Notebook: a nanobody on the edge strand of a TonB C-terminal domain-containing protein

The target is a TonB C-terminal domain-containing protein from an unclassified member of the Elusimicrobiota. The chosen site poses a mixed chemical problem. An exposed strand offers backbone groups that want hydrogen-bonding partners, aromatic and aliphatic side chains beside it want to be covered, and several arginines want negative charge or at least no added positive charge. The binder is a nanobody of 117 residues. Structures and effects here are both computed: each effect is a structure prediction model's judgement of the interface, and no experiment has confirmed it.

Target sequence: MGNRRILKRVSPVSPDWVATRSLDLTVTVRFQVLPDGRVKPGAVIQKTSGFPDIDTRAIKALSQWRFQPVEAKAGAAEVWGRVTFRFTS

Starting nanobody sequence: QVQLQESGGGLVQAGGSLRLSCAASGSISSFDRLGWYRQAPGKQRELVAVISRRGTTYADSVKGRFTISRDNAKNTVYLQMDSLRPEDTAVYYCNAETDGDVSLSYWGQGTQVTVSS

A model of the two together, with the target as the first chain:
Amino acid sequence: MGNRRILKRVSPVSPDWVATRSLDLTVTVRFQVLPDGRVKPGAVIQKTSGFPDIDTRAIKALSQWRFQPVEAKAGAAEVWGRVTFRFTS
Amino acid sequence: QVQLQESGGGLVQAGGSLRLSCAASGSISSFDRLGWYRQAPGKQRELVAVISRRGTTYADSVKGRFTISRDNAKNTVYLQMDSLRPEDTAVYYCNAETDGDVSLSYWGQGTQVTVSS
């Protein structure tokens, strides 16, 4: 009941060099969820993968996620999310 | 979506007590962590107390003086604040969080606590 459902998840596209180099990368992103279910622009990298291209791909994928909409109310609780994306071969 | 509303803040003299309440619009038993944070002017928000399945945790600065508790039937989280000091002056925020591959964190609007000397 307390959680907003994820209606659409989009996985980031892994570039070929991750597999070629046999890397296992993670990136952790903090974001806000808007009442209409969109991810608010301006998501922040909490823990970088060490590669800007990977971090950017994670944010791009996250921006396409959709959460269950809720009624917008003045004074509504802030909803923050945290997700770790993994890029593997 | 759960909404969190803090209450019980106010002005109190040093040495006094206050009890903060955080009313949730839904079941608080569905959250993995429930907590109180505070933010003084010009400072970053800091953890005060958290209650989870593993028990409770307190910031060192409040141990022995503050007690976090919950009432699942009333969907309410409490912070009992005793032996208050001027340095406890801050806006106190209620927080509820789930664990998982995607973690969602919900924050209330805050309630002002002012401790005068």

Numbering runs sequentially along each chain and does not follow an antibody scheme. In the starting model, the nanobody's third loop (CDR3) runs along the target strand, with backbone hydrogen bonds from Ser103 to target Arg82 and from Ser105 to target Trp80; framework residue Trp107 adds another to target Glu78. Binder Glu97 and Asp101 form salt bridges with target Arg82 and Arg9. Binder Val102 sits among target Ile6, Trp65 and Val83, while Leu104 rests on target Arg4.

1. This variant combines three mutations: Ser30 to Tyr in CDR1, and Thr98 to Ser and Tyr106 to His in CDR3. Ser30 only grazes target Gly2, and Thr98 lies against target Asn3. Tyr106 does more, covering target Gly2, Arg4 and Val79 while its side chain hydrogen-bonds to the backbone of Gly2 and Arg4. Predicted binding is reduced, so the parent sequence stays as it is. The model finds no arrangement it trusts, so new contacts cannot be read. Histidine's smaller ring may replace tyrosine poorly, but the three mutations are not separated.

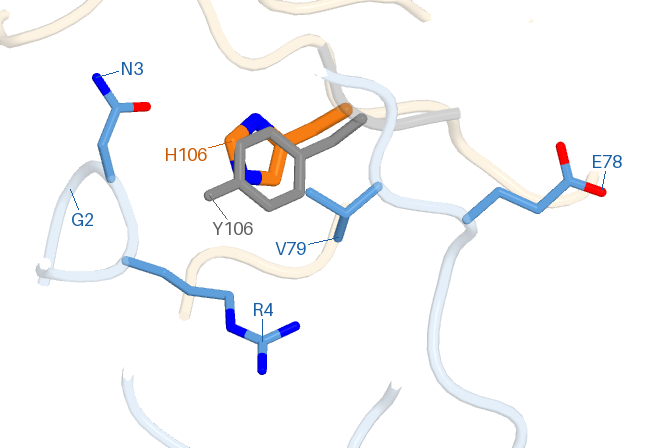
Old side chain in gray, new one in orange and target residues in blue: Tyr106 to His, with target Gly2, Asn3, Arg4, Glu78 and Val79. These views use one predicted model apiece and draw its polar contacts as dashes; a bond that most other predictions lack is treated as absent in the text.

2. Two CDR3 mutations come together: Thr98 to Ile and Ser103 to Thr. Thr98 touches target Asn3; Ser103 pairs with target Arg82 through the backbone and rests on it. Predicted binding is improved, and both mutations enter the parent sequence. Ile98 merely skims target Met1 and Gly2, while Thr103 keeps both contacts with Arg82. The clearer changes are in the framework: Gln1 trades Arg4 for a hydrogen bond to the backbone of target Glu71 and contact with Ala76, and Val2 gains backbone pairing with target Ala77. These may explain the gain, though neither mutation can be credited alone.

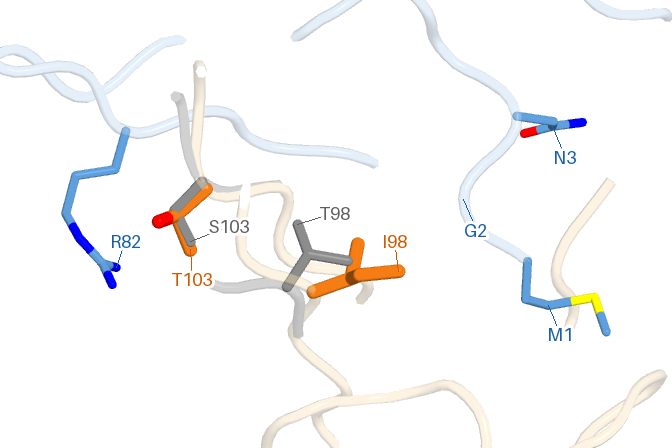
Ser103 to Thr and Thr98 to Ile, with target Met1, Gly2, Asn3 and Arg82.

3. The next variant carries Ile98 to Thr, Thr103 to Ser and Ser105 to Asn. Ile98 has only glancing contact with target Met1 and Gly2, Thr103 pairs with and rests on target Arg82, and Ser105 does the same with target Trp80. The combination is predicted to be strongly harmful, and the parent sequence is kept. Both strand pairings survive, and Asn105 still lies on Trp80. The binder shifts, however, and framework contacts with target Glu71, Gly75 and Ala77 disappear. That loss is a plausible reason, but it cannot be traced to one mutation.

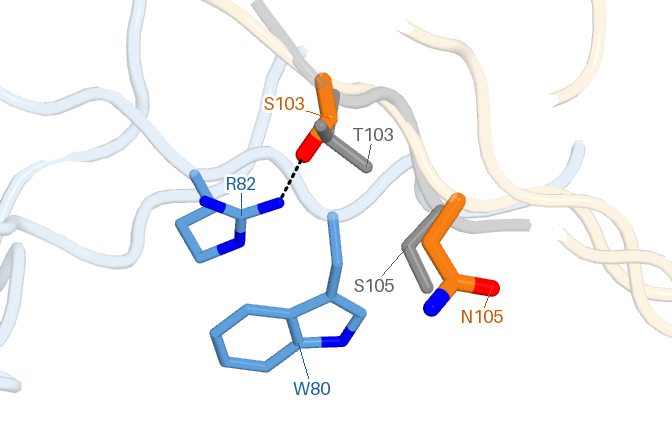
Thr103 to Ser and Ser105 to Asn, with target Trp80 and Arg82.

4. Here the mutations are Val102 to Tyr and Tyr106 to Gly, both in CDR3. Val102 nestles against target Phe31, Trp65, Gly81 and Val83; Tyr106 covers target Ala77 and Val79. Predicted binding is greatly reduced, and the parent sequence is unchanged. Tyr102 finds plenty to touch, including target Ile6, Arg9, Trp65, Phe67 and Val83, but the binder moves and Gly106 only brushes Met1 and Glu78. Glycine has no side chain to cover what Tyr106 covered, which may contribute.

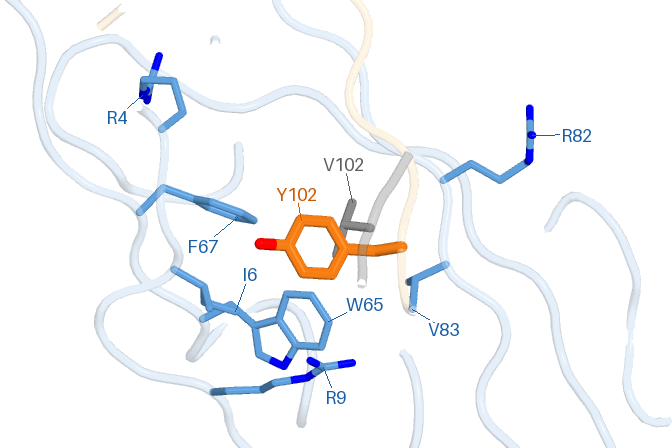
Val102 to Tyr, with target Arg4, Ile6, Arg9, Trp65, Phe67, Arg82 and Val83.

5. Two CDR1 mutations, Ser27 to Ile and Ser30 to Phe, join Tyr106 to Gln in CDR3. Both serines lie at the rim, just reaching target Met1, while Tyr106 rests on target Ala77 and Val79. The variant is predicted to be very harmful and is not carried forward. No reliable placement emerges, so the new contacts remain unknown. Glutamine lacks tyrosine's aromatic surface, a possible factor, but the CDR1 changes could matter too.

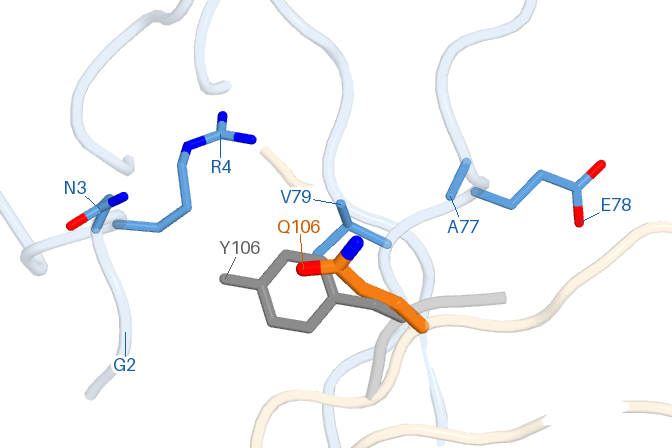
Tyr106 to Gln, with target Gly2, Asn3, Arg4, Ala77, Glu78 and Val79.

6. Ile98 to His is paired with Asp101 to Val. Ile98 has little contact to lose; Asp101 lies on target Arg9 and forms a salt bridge with it. Together the mutations are predicted to be harmless, with no real change, and the parent sequence remains. His98 has no lasting target contact. Val101 gives up the salt bridge but touches target Ile6 as well as Arg9, so nonpolar contact may offset the lost charge pairing.

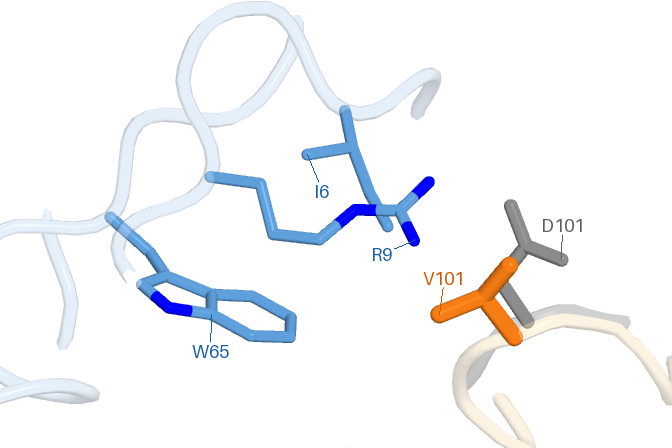
Asp101 to Val, with target Ile6, Arg9 and Trp65.

7. Three CDR3 mutations are made: Ile98 to Gln, Leu104 to Trp and Ser105 to Tyr. Ile98 skims target Met1 and Gly2, Leu104 rests on target Arg4, and Ser105 pairs with and lies on target Trp80. Predicted binding is improved, and all three mutations join the parent sequence. Trp104 now spans target Asn3, Phe31, Val33, Phe67, Trp80 and Gly81, with a hydrogen bond to Asn3. Tyr105 keeps the backbone pairing and reaches target Arg30 and Arg82, while Gln98 only grazes Asn3. Trp104's broad aromatic contact is a likely contributor, though not an isolated one.

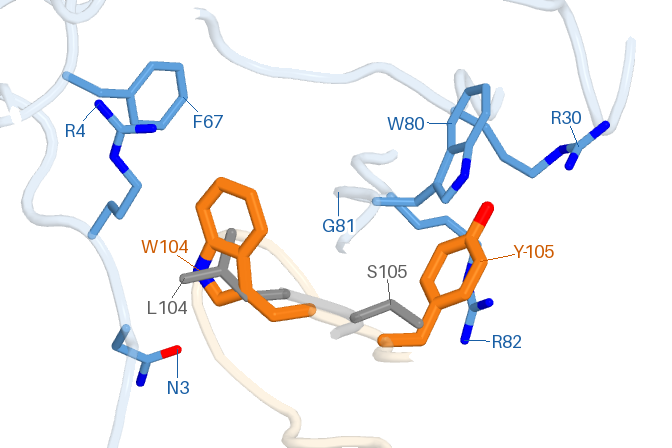
Leu104 to Trp and Ser105 to Tyr, with target Asn3, Arg4, Arg30, Phe67, Trp80, Gly81 and Arg82.

8. Ser30 to Ala, Val102 to Asn and Tyr105 to Asn are tested together. Ser30 has no lasting contact. Val102 sits against target Phe31, Phe67 and Gly81, and Tyr105 covers target Arg30, Trp80 and Arg82 while pairing with Trp80's backbone. The result is a large predicted loss, leaving the parent sequence in place. The model offers no dependable pose. Polar asparagine is a poor match for the nonpolar surroundings of Val102, which may be part of the cause.

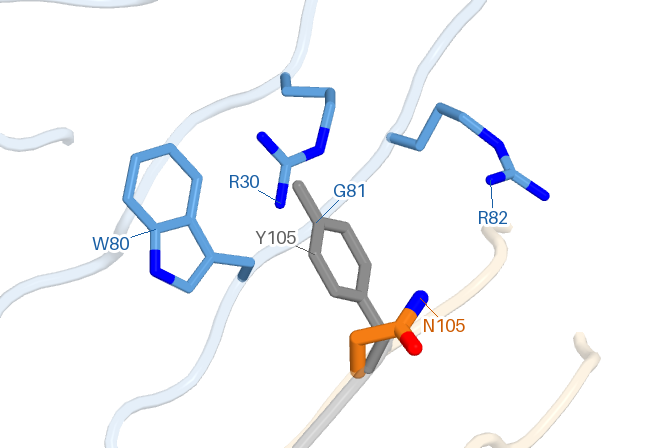
Tyr105 to Asn, with target Arg30, Trp80, Gly81 and Arg82.

9. A single mutation, Asp101 to Glu, lengthens an acidic side chain that contacts target Arg9 and forms a salt bridge with it. Predicted binding is essentially unchanged, and the parent sequence keeps Asp101. Glu101 retains both interactions, although Trp104 loses its hydrogen bond to target Asn3. The preserved negative charge probably explains why so little changes.

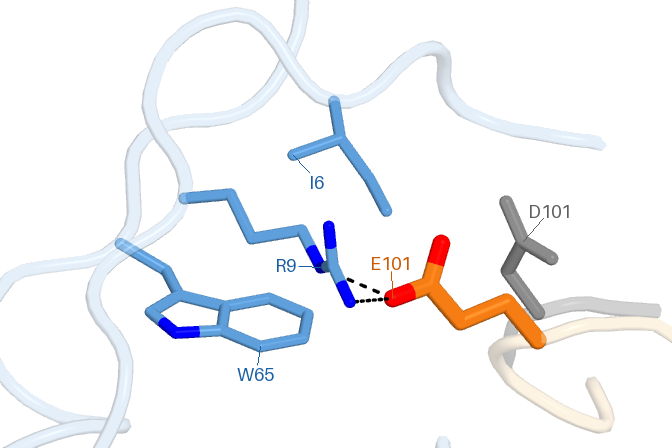
Asp101 to Glu, with target Ile6, Arg9 and Trp65.

10. Another single mutation takes Ser30 to Arg in CDR1, where the serine makes no steady contact with the target. It is predicted to be harmless but brings no clear gain, so it is not adopted. Arg30 of the binder now lies on target Gly2, while binder Leu4 loses contact with target Ala77. Gly2 has no charged side chain to pair with the arginine, which may be why the extra reach counts for little.

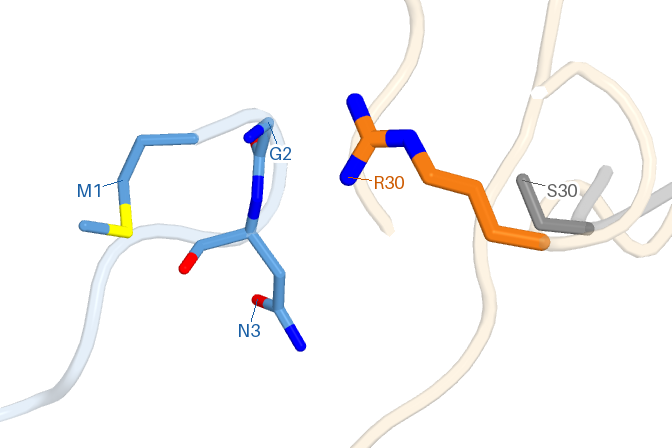
Ser30 to Arg, with target Met1, Gly2 and Asn3.

11. This variant joins Ser27 to Arg, Ser30 to Gly and Val102 to Gly. Ser27 just meets target Met1 and Ser30 touches nothing consistently, whereas Val102 lies against target Phe31, Phe67 and Gly81. The set is predicted to be severely harmful, and the parent sequence stands. Again no credible pose is available. Gly102 would lack the nonpolar side chain that fills this area, a reasonable but unisolated explanation.

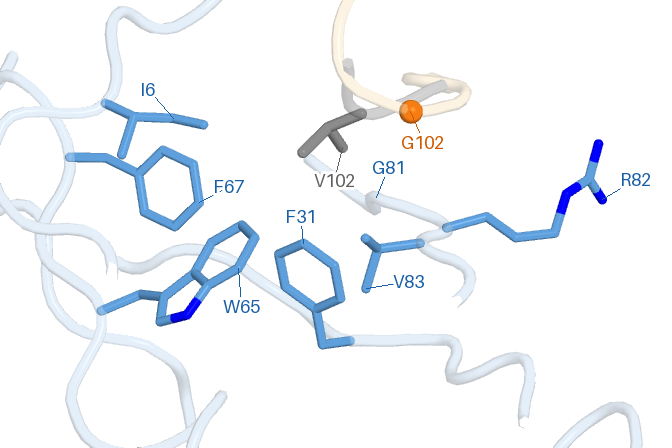
Val102 to Gly, with target Ile6, Phe31, Trp65, Phe67, Gly81, Arg82 and Val83.

12. Thr103 to Ser accompanies Trp104 to Glu. Thr103 pairs with and rests on target Arg82; Trp104 covers target Asn3, Phe31, Val33, Phe67, Trp80 and Gly81 and hydrogen-bonds to Asn3. Predicted binding falls sharply, and neither mutation is kept. The model reaches no settled interface. A charged glutamate is ill suited to Trp104's largely nonpolar surroundings, so it may well be involved, but Thr103 changes at the same time.

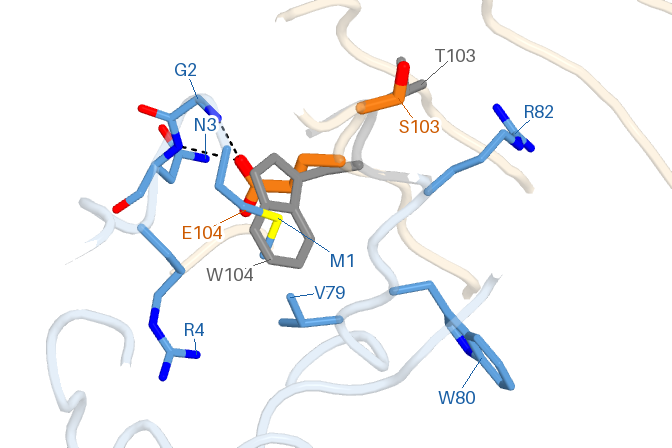
Trp104 to Glu and Thr103 to Ser, with target Met1, Gly2, Asn3, Arg4, Val79, Trp80 and Arg82.

13. Two neighboring aromatics are exchanged: Tyr105 to Trp and Tyr106 to Phe. Tyr105 lies on target Arg30, Trp80 and Arg82 and pairs with Trp80's backbone. Tyr106 rests on target Ala77 and Val79 and hydrogen-bonds to the backbone of Gly2. The pair is predicted to be highly harmful; the parent sequence does not change. Trp105 keeps its neighbors and adds Gly81, but Phe106, which has no hydroxyl, loses the hydrogen bond to Gly2. Framework contacts with target Glu71, Ala76 and Ala77 vanish too, so the cause remains mixed.

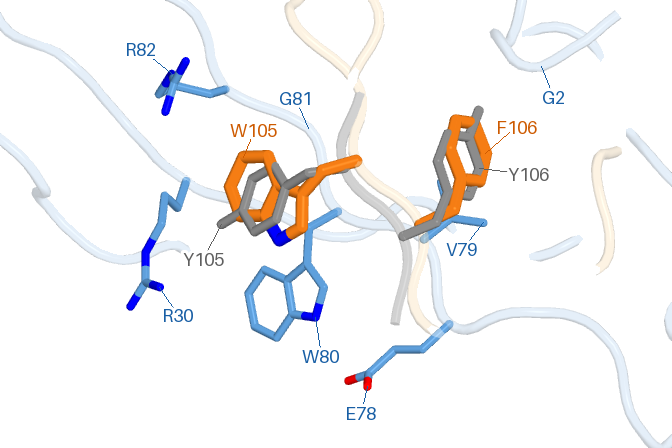
Tyr105 to Trp and Tyr106 to Phe, with target Gly2, Arg30, Glu78, Val79, Trp80, Gly81 and Arg82.

14. Ser30 to Leu is combined with Trp104 to Ile. Ser30 has no lasting contact, while Trp104 spans target Asn3, Phe31, Val33, Phe67, Trp80 and Gly81 and hydrogen-bonds to Asn3. A large drop in predicted binding follows, and the parent sequence is retained. Leu30 still finds no steady partner. Ile104 only skims target Phe67, Val79, Trp80 and Gly81; being smaller and not aromatic, it probably cannot replace the tryptophan's coverage.

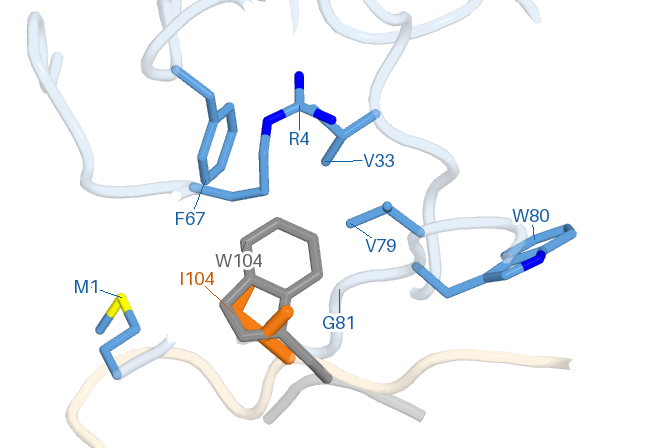
Trp104 to Ile, with target Met1, Arg4, Val33, Phe67, Val79, Trp80 and Gly81.

15. One mutation, Tyr105 to Ser, removes a side chain that lies on target Arg30, Trp80 and Arg82. The residue also pairs with Trp80 through its backbone. Predicted binding is improved, and Ser105 enters the parent sequence. The backbone pairing remains, but the side-chain contacts go, as do those of binder Leu4 with target Ala77 and Trp107 with target Glu78. The contacts do not explain the gain; they show only that the bulky aromatic is not needed here.

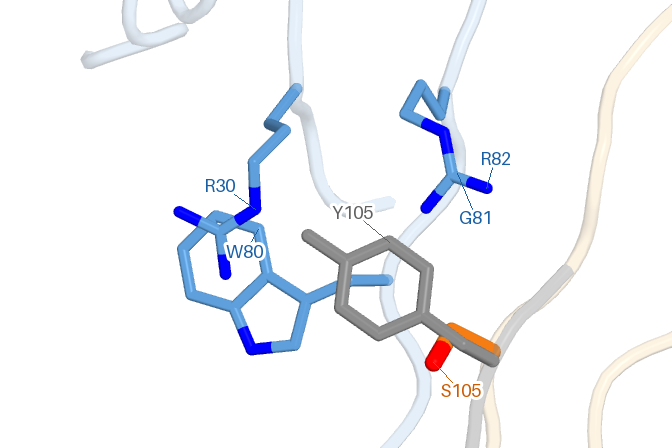
Tyr105 to Ser, with target Arg30, Trp80, Gly81 and Arg82.

16. Glu97 to Leu, Thr103 to Ser and Ser105 to Tyr are introduced together. Glu97 forms a salt bridge with target Arg82, Thr103 pairs with and rests on that same arginine, and Ser105 pairs with target Trp80. Predicted binding is reduced, so none is adopted. Tyr105 gains contact and a hydrogen bond with Arg82, and both backbone pairings persist. Leu97, however, touches nothing steadily. Being uncharged, it cannot replace the salt bridge, a likely but unisolated part of the loss.

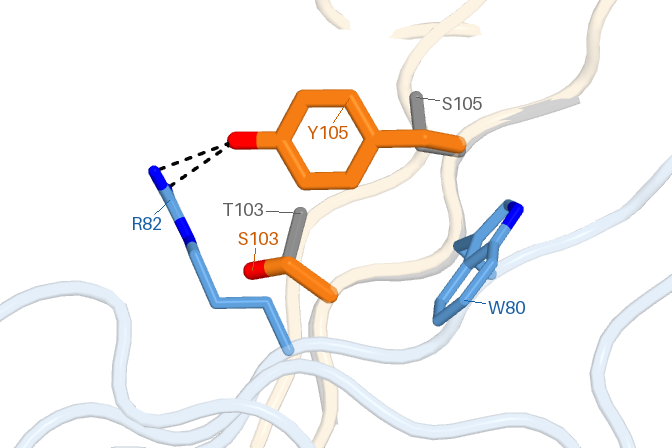
Ser105 to Tyr and Thr103 to Ser, with target Trp80 and Arg82.

17. Gln98 to Ile is tested alone. Gln98 lies against target Asn3 near the start of CDR3. The mutation is predicted to be harmless, with binding about the same, and the parent sequence keeps Gln98. Ile98 lightly touches target Met1 and Gly2 instead; Trp104 gains contact with target Arg4, while Gln1 loses Val70. Either side chain has only modest contact, which may be why the polar-to-nonpolar switch matters little.

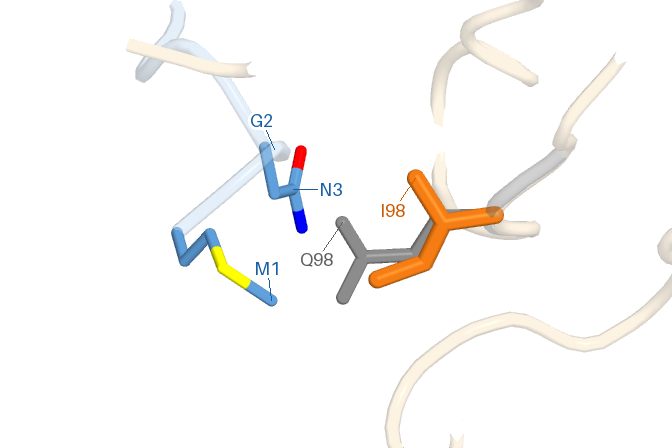
Gln98 to Ile, with target Met1, Gly2 and Asn3.

18. Ile28 to Leu in CDR1 is joined by Asp101 to Glu in CDR3. Ile28 makes no lasting target contact; Asp101 lies on target Arg9 and forms a salt bridge with it. Predicted binding holds level, and the parent sequence is left alone. Leu28 also stays clear of steady contact, while Glu101 keeps the salt bridge and adds target Ile6. Both swaps conserve chemical character, consistent with the small effect.

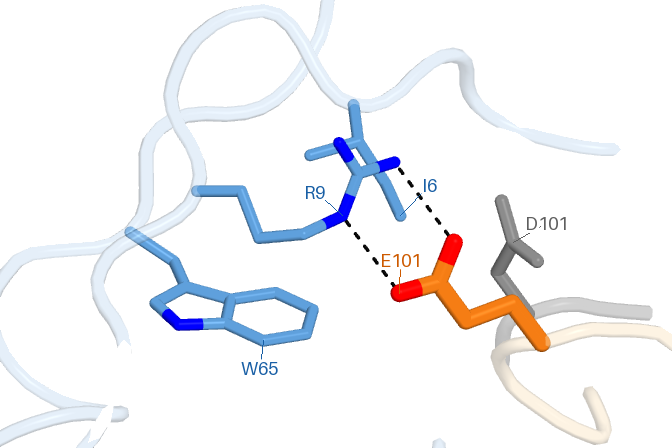
Asp101 to Glu, with target Ile6, Arg9 and Trp65.

19. The mutations here are Asp101 to Leu, Val102 to Ile and Ser105 to Arg. Asp101 forms its salt bridge with target Arg9, Val102 meets target Phe31, Phe67 and Gly81, and Ser105 pairs with Trp80's backbone. The combination is predicted to be harmful, and the parent sequence remains. Ile102 actually touches more, adding target Ile6, Trp65 and Val83, and Arg105 keeps the backbone pairing. But Leu101 has no charge for Arg9, and the salt bridge between binder Glu97 and target Arg82 is lost. Weaker charge pairing may outweigh the added nonpolar contact.

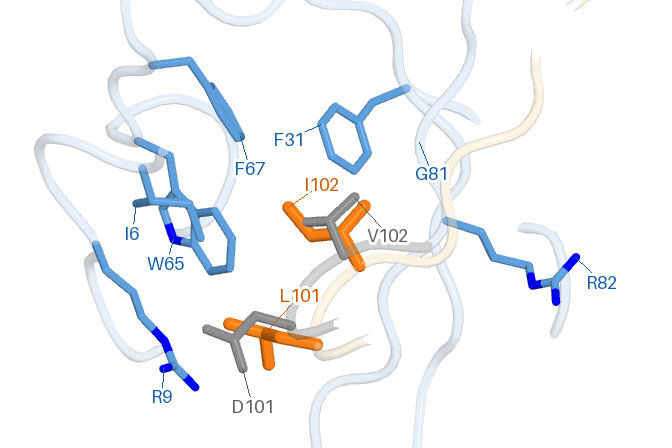
Val102 to Ile and Asp101 to Leu, with target Ile6, Arg9, Phe31, Trp65, Phe67, Gly81 and Arg82.

The best design overall is the parent sequence left by variant 15. It differs from the start by Thr98 to Gln, Ser103 to Thr and Leu104 to Trp, and its predicted binding is much better than the start's.

Final nanobody sequence: QVQLQESGGGLVQAGGSLRLSCAASGSISSFDRLGWYRQAPGKQRELVAVISRRGTTYADSVKGRFTISRDNAKNTVYLQMDSLRPEDTAVYYCNAEQDGDVTWSYWGQGTQVTVSS

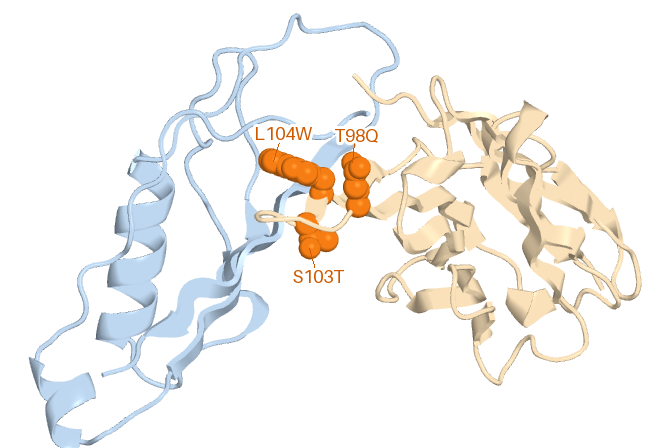
The whole final complex, with the target in pale blue, the binder in pale orange and the side chains that differ from the start as orange spheres.

What this target wants from a binder, as far as these predictions go, is a CDR3 that lies along the strand from Glu78 to Arg82 and covers the nonpolar surface beside it. At position 104 the predictions favor a large aromatic: Trp arrives in an improved variant, and the variants replacing it with Glu or Ile fare much worse, though always with a second mutation. At 102 they favor a compact nonpolar residue, and Val is the safe choice. Tyr, Asn and Gly all appear in strongly reduced variants and Ile in a reduced one, never alone.

Position 105 carries the clearest lesson: with Trp104 present, small Ser is favored over Tyr in a direct comparison, so backbone pairing matters more here than a bulky side chain. At 106, keeping Tyr is prudent, since it offers both an aromatic surface and a hydrogen bond; His, Gly, Gln and Phe all occur in losing combinations, none isolated. Thr103 is likewise worth keeping, with the same doubt.

For charge, Glu97 suits target Arg82, although its removal is tested only in company. At 101, Asp and Glu serve equally well, yet the Val variant also holds level, so the salt bridge to target Arg9 looks useful but not essential. Position 98 tolerates Gln or Ile, and position 30 accepts Arg without gaining from it.

The predictions advise against putting polar or charged groups into the nonpolar patch, stripping side chains at 102 or 106, and counting contacts as if each were a gain.